# Reading an antibody interface with virginiamycin B lyase

A tyrosine on a loop of the target, virginiamycin B lyase from Clostridiaceae, nestles among the heavy-chain loops of an antibody Fv. All structures and outcomes here are computed predictions, not measurements.

Target sequence: MNIKISEYNLPIEKSGPYGITVGPDGAIWFTENAGNRIGRITTSGEFVEYPLPTKNAKPHAITSGKDGDLWFTEWGSNKIGRITPYGEITEYQIPTPVSEPHGLVLEPYGAIWFSEESDKIGQLVY

Starting Fv: VH: EVQLQQSGPELVKPGASVKISCKASGYTFTDSVFNWVKQSHGKNLEWIGLIVPLYNIIRYNQKFKGKATLTVDKSSRTAYMELLSLTSEDSAVYYCARRSIYSLSKMVWGAGTTVTVSS VL: DIQMTQTTSSLSASLGDRVTISCRASQDIQGKLHWYQQKPDGTVNLLIFYSYHLGSGVPSRFSGSGSGTDYSLTISNLEQEDIATYFCQQLHSDPRTFGGGTKLEIK

The predicted pose of the binder on its target:
Amino acid sequence: MNIKISEYNLPIEKSGPYGITVGPDGAIWFTENAGNRIGRITTSGEFVEYPLPTKNAKPHAITSGKDGDLWFTEWGSNKIGRITPYGEITEYQIPTPVSEPHGLVLEPYGAIWFSEESDKIGQLVY
Amino acid sequence: EVQLQQSGPELVKPGASVKISCKASGYTFTDSVFNWVKQSHGKNLEWIGLIVPLYNIIRYNQKFKGKATLTVDKSSRTAYMELLSLTSEDSAVYYCARRSIYSLSKMVWGAGTTVTVSS
Amino acid sequence: DIQMTQTTSSLSASLGDRVTISCRASQDIQGKLHWYQQKPDGTVNLLIFYSYHLGSGVPSRFSGSGSGTDYSLTISNLEQEDIATYFCQQLHSDPRTFGGGTKLEIK
């Protein structure tokens, strides 16, 4: 088996990319934890970056949603975020303060589940 | 660089309709979010709606449903807004504004189209 | 609908001044607020997106701040070209409502 590894420098230094997923548009979407942005890279290496409205949100995990959007956790601001493929962001407060949200996934029936280091599992239905 | 050319001023009678055009220059038409905005009395701004051609998304301010219709023609790289059943309340300047689906940092506004509804 | 209030409708200032324009939302809009400049000739420019991010090509003397329901646009070192009306717009929910505008004049 031969493997080939190629690497792509982010356009902005010290972005600290973290979570990554395949988006509904076929591009690769990722969080920039330190950079406070949601990033997108095409399979040909073209970057797009979307700044978050909340300062110091520390975005962490990201996954595709059921309706052509993406969902992500904001560990630093205690929110769940949503981004459309045309760049519009909505943020939702997690009820437990300082829940420290980490991973999230889309379930087969369309809800988003996410982990909270505060010893909870969250469910977001939309 | 994107430039928007809006159609010229319209003087129309009550009950008529008008179709305002917003032509984009360059190769960015399908990667666009077009917004339409009404400015009354040179002062008040109202969001009418938006259209995203690539994803076939159209969103309206509920106030303008039935009044305004947003469409695009990709071959001519033109966005359109049609206003129906005009009254004097519809006399305003109407703007189109465009951004790329890839960026919120740059939005280009057209020069506006003045619509005057007179008896 | 979310109502956006700019309580100061008109403001007069001198060249070189630091000017702050306020915008208040009827509910939490979570930083989803843009600022626009409309020149006397009707030309409209985006200044600030998502409350504090500078628009492309906008001079750094413009800055935005705020959170929750209360937001501000600051113009430092006021210049003659800054004569305009300034509008906020919330993008938190549809309809994406505007404030009533603040007209800035140089005395």

That tyrosine, target Y86, is surrounded by heavy V33, V52, I57 and I101. Nearby, target E88 forms salt bridges with heavy R59, heavy R99 and light R96, while light CDR-L2 lies along target P51 to K55. Numbering is sequential along each chain. The baseline is the best design so far.

## The heavy-chain loops

What does heavy L54K + S105N do?

It is predicted to be beneficial and becomes the baseline. Neither position, in CDR-H2 and CDR-H3 respectively, holds a steady target contact before or after. Light Y50 and H53 even lose hydrogen bonds to the target backbone, so the contacts do not explain the gain.

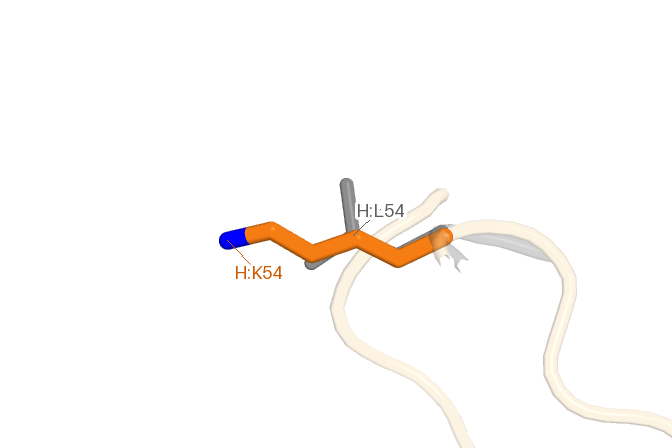
Heavy L54K, with the old side chain gray and the new orange; target residues, blue in close-ups, are too distant to appear. Dashes in these pictures mark polar contacts in a single prediction; the text counts only contacts that most of the models share.

How does heavy L50R + R59L fare in CDR-H2?

The modelled interface deteriorates sharply, and the baseline stays. Heavy L50 grazes target E88 and heavy R59 pairs with its charge, but the variant cannot be placed reliably. Simply relocating the arginine apparently does not preserve the arrangement.

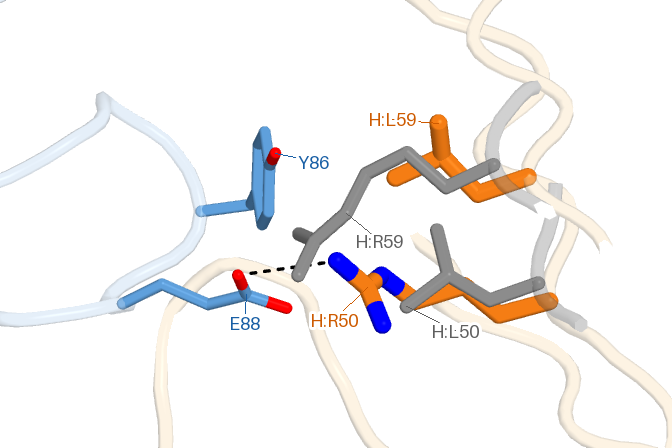
Heavy L50R + R59L beside target Y86 and E88.

## The light-chain loops and their heavy-chain neighbours

What follows from heavy S100T with light Y52F + H92W + P95T?

The modelled interaction gets stronger, and all four changes carry forward. Light F52 rests against target K55 as the tyrosine did, and light W92 begins to brush target T90 and E91. Neither new threonine makes steady contact.

Elsewhere, heavy L104 meets target G87, light Q30 hydrogen-bonds to target K79, and light Y50 regains its bond to the target I89 backbone. Heavy R59 loses its salt bridge, and heavy Y102 leaves target R40. No single change can take the credit.

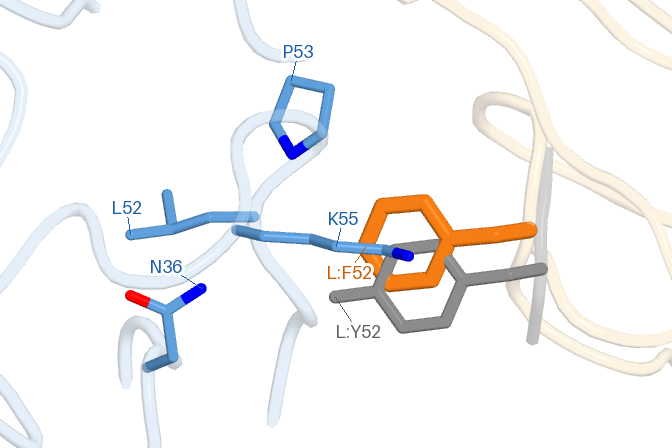
Light Y52F near target N36, L52, P53 and K55.

What is the effect of heavy L50R + V52A + I101L with light Y50F?

The set is predicted to be strongly deleterious and is dropped. In the baseline, heavy V52 and I101 flank target Y86, while light Y50 lies against target P53 and I89. Both patches change together, and without a dependable model of the complex the cause stays open.

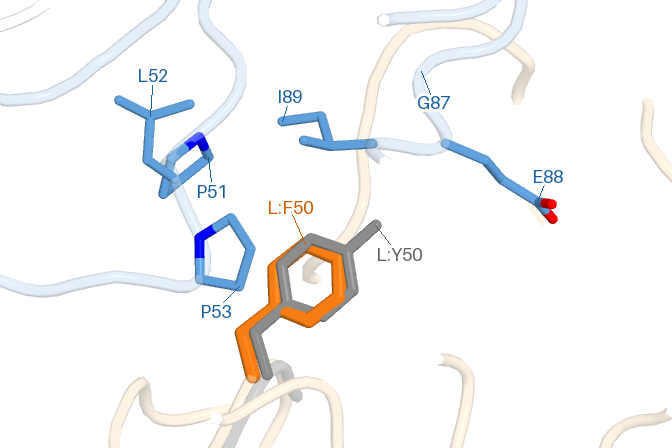
Light Y50F, overlaid on the earlier design's pose, near target P51, P53 and I89.

How does heavy L104R with light F52Y compare?

It is predicted to impair binding and is not kept. In CDR-H3, leucine's packing against target G87 gives way to an arginine hydrogen bond with that backbone, and heavy R59 approaches the similarly charged target R82. Light 52 still meets target K55. Lost packing or repulsion may outweigh the new bond.

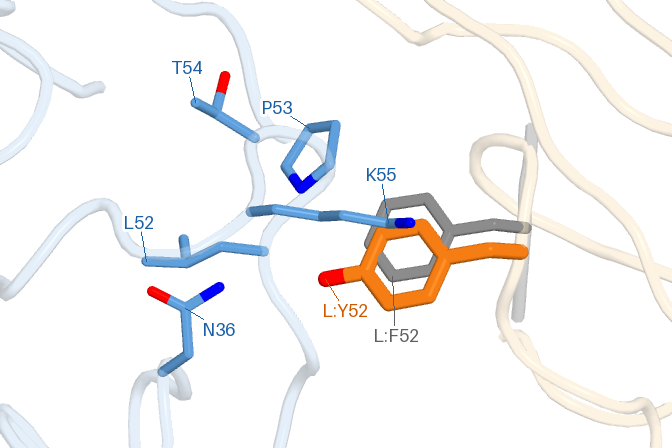
Light F52Y with target N36 and L52 through K55.

What happens with light K32T in CDR-L1?

The modelled interface improves, giving a new baseline. The lysine leans on target I89 and hydrogen-bonds to its backbone, whereas threonine only skims target P53 and I89. However, heavy L50 now settles against target Y86, heavy L104 against target Y50, and light Q30 against target E91. A shorter side chain may let the surrounding loops seat more closely.

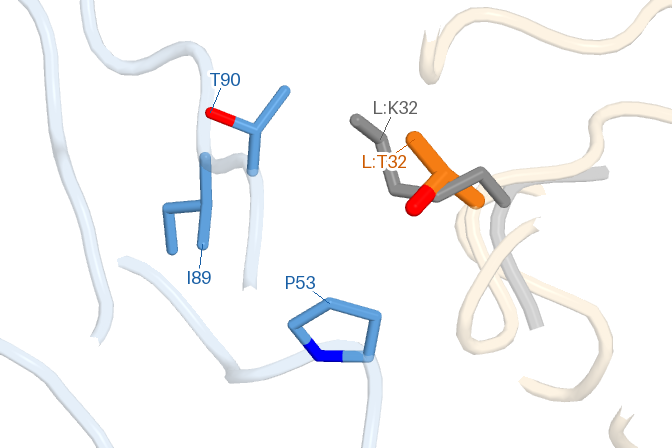
Light K32T beside target P53, I89 and T90.

## CDR-H2 around target Y86

Does heavy I57V matter?

It is predicted to be neutral, so the baseline keeps isoleucine. Valine, one carbon smaller, still reaches target Y86. Heavy Y55 gains contact with that ring as heavy L50 loses it, suggesting that the pocket can absorb a small trim here.

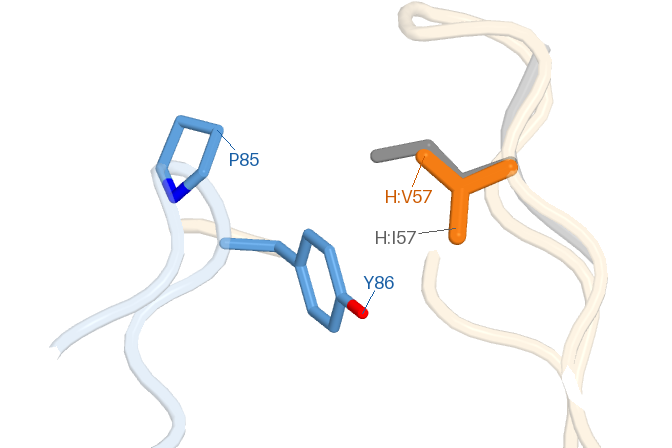
Heavy I57V next to target P85 and Y86.

What about heavy I57F with light W92V?

The modelled interaction gets weaker, and the pair is set aside. Phenylalanine touches target P85 as well as Y86. In CDR-L3, valine gives up tryptophan's contact with target Y92 and hydrogen bond to the target E91 backbone. That loss is a plausible cause, though the trial does not isolate it.

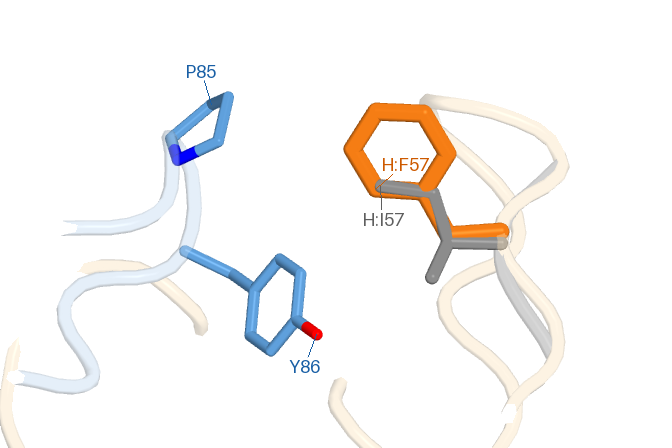
Heavy I57F next to target P85 and Y86.

Where does heavy V52L with light F52Y lead?

It is predicted to be deleterious, leaving the baseline unchanged. Leucine keeps valine's contact with target Y86. The light-chain tyrosine retains target K55 but loses P53, and heavy R59 again nears target R82. Either change could be responsible.

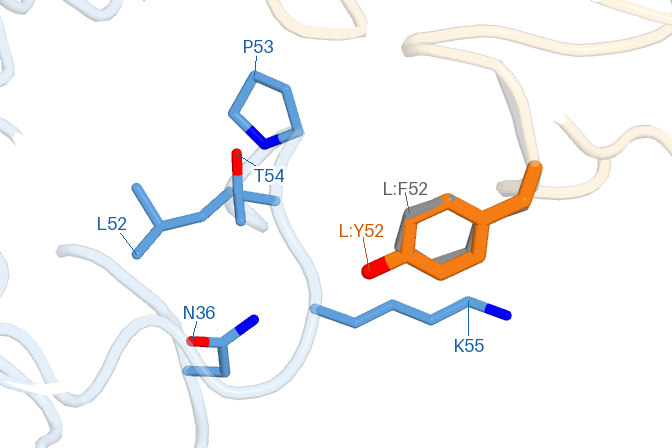
Light F52Y among target L52, P53, T54 and K55.

How does the design respond to heavy Y55I with light S51T?

The modelled interaction is about as strong as before, and neither change is adopted. Isoleucine holds on to target P85 but not D25, and light 51 loses a faint touch on target P53. These peripheral contacts seem to contribute little.

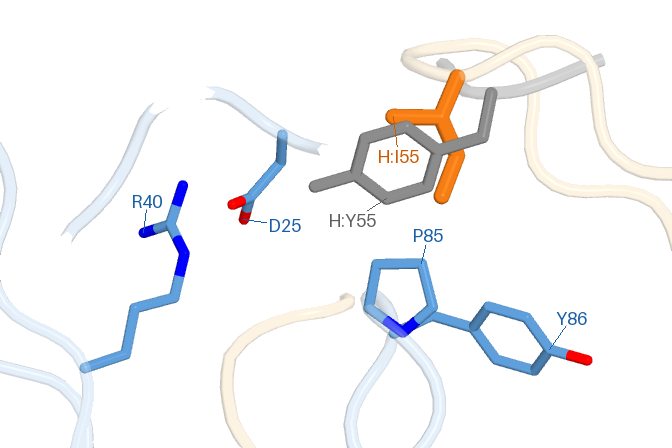
Heavy Y55I with target D25, R40, P85 and Y86.

## CDR-H3 and CDR-L3 around target G87 and E88

What comes of heavy L104R with light R96K?

The modelled interface deteriorates, so the baseline stands. Arginine trades leucine's packing against target Y50 and G87 for a hydrogen bond to the G87 backbone. Light K96 still bridges to target E88, but heavy R99 no longer does. Lost nonpolar contact and a disturbed charge network may both contribute.

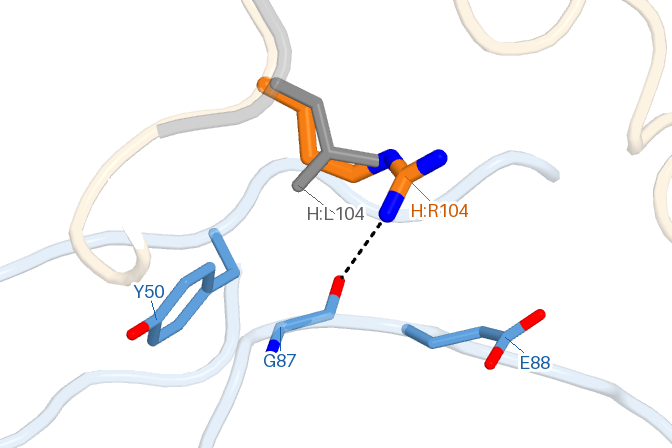
Heavy L104R beside target Y50, G87 and E88.

How does heavy R59Q + Y102D + L104Y with light L91V fare?

It is predicted to impair binding greatly and is discarded. Heavy Q59 gains a hydrogen bond to target Y86, and heavy D102 adds a salt bridge to target R40 while keeping contact with target V48. Light 91 stays marginal at target T90. Heavy Y104, however, only grazes target G87 and E88. Losing leucine's fit there may matter, but the contacts hardly explain so large a drop.

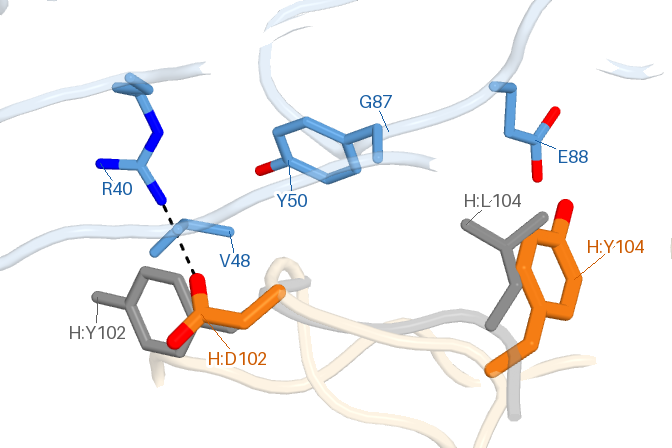
Heavy Y102D + L104Y with target R40, V48, Y50, G87 and E88.

## CDR-H2 and CDR-L2

What does heavy L50M + Y55H with light F49W + Y50F produce?

The modelled interaction gets much weaker, and the baseline is retained. The original heavy residues meet target Y86, D25 and P85, and the light pair covers target P51, P53 and I89. The variant's placement is too uncertain to give new contacts. Phenylalanine lacks the hydroxyl that probably bonds to the target I89 backbone, one possible cost among several.

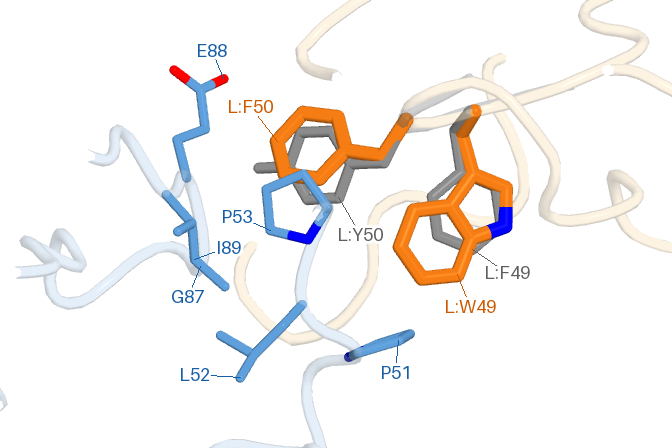
Light F49W + Y50F, overlaid on the earlier design's pose, near target P51, P53 and I89.

And heavy L50D + Y55M + Y102I with light Y50Q?

This set is predicted to be highly deleterious and is rejected. No trustworthy arrangement emerges. Aspartate could bring negative charge near target E88, and glutamine removes the ring lying against target P53 and I89, but both explanations are inferences from the baseline.

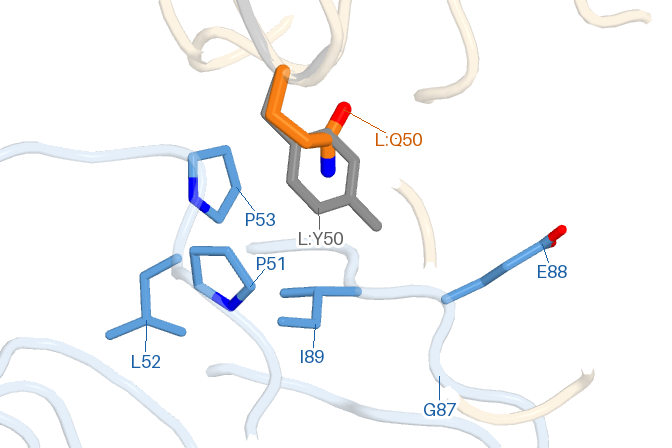
Light Y50Q, overlaid on the earlier design's pose, near target P53, E88 and I89.

What does heavy V52L do alone?

It is predicted to impair binding, so valine stays. Leucine still contacts target Y86, but heavy L50 no longer does. The longer side chain may crowd the pocket, which could also account for the earlier result with light F52Y.

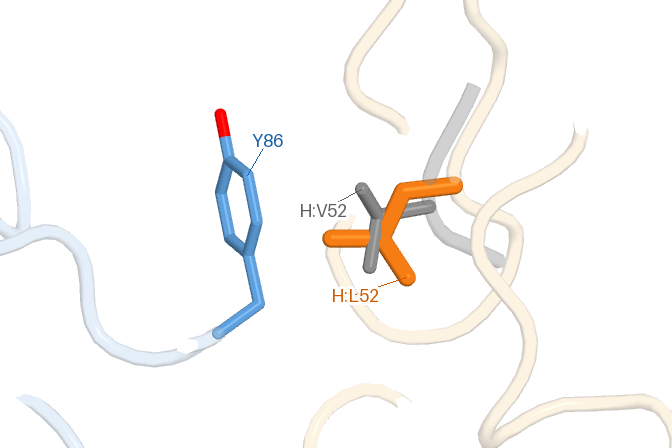
Heavy V52L against target Y86.

## The whole interface

The best design carries heavy L54K + S100T + S105N and light K32T + Y52F + H92W + P95T. It is predicted to bind far better than the start, and its interface is modelled with confidence.

Final Fv: VH: EVQLQQSGPELVKPGASVKISCKASGYTFTDSVFNWVKQSHGKNLEWIGLIVPKYNIIRYNQKFKGKATLTVDKSSRTAYMELLSLTSEDSAVYYCARRTIYSLNKMVWGAGTTVTVSS VL: DIQMTQTTSSLSASLGDRVTISCRASQDIQGTLHWYQQKPDGTVNLLIFYSFHLGSGVPSRFSGSGSGTDYSLTISNLEQEDIATYFCQQLWSDTRTFGGGTKLEIK

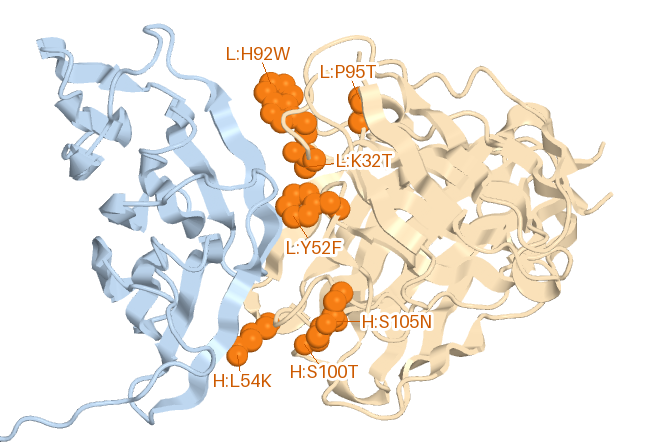
The final complex, with the target pale blue, the binder pale orange and side chains that differ from the start as orange spheres.

The predictions favor an aliphatic pocket for target Y86, built from heavy V33, L50, V52, I57 and I101, with heavy R99 and light R96 pairing with target E88. Heavy L104 supplies nonpolar contact with target Y50 and G87. Heavy 57 tolerates valine, and heavy 55 appears to accept isoleucine.

On the light chain, they favor aromatic F49, Y50, F52 and H53 along target P51 to K55, tryptophan at 92 beside target E91 and Y92, and threonine over lysine at 32.

They disfavor leucine at heavy 52. Replacing heavy L50, heavy L104 or light Y50 also looks risky, although those positions change only in combinations. Above all, the models caution against giving up snug packing merely to add a hydrogen bond or salt bridge.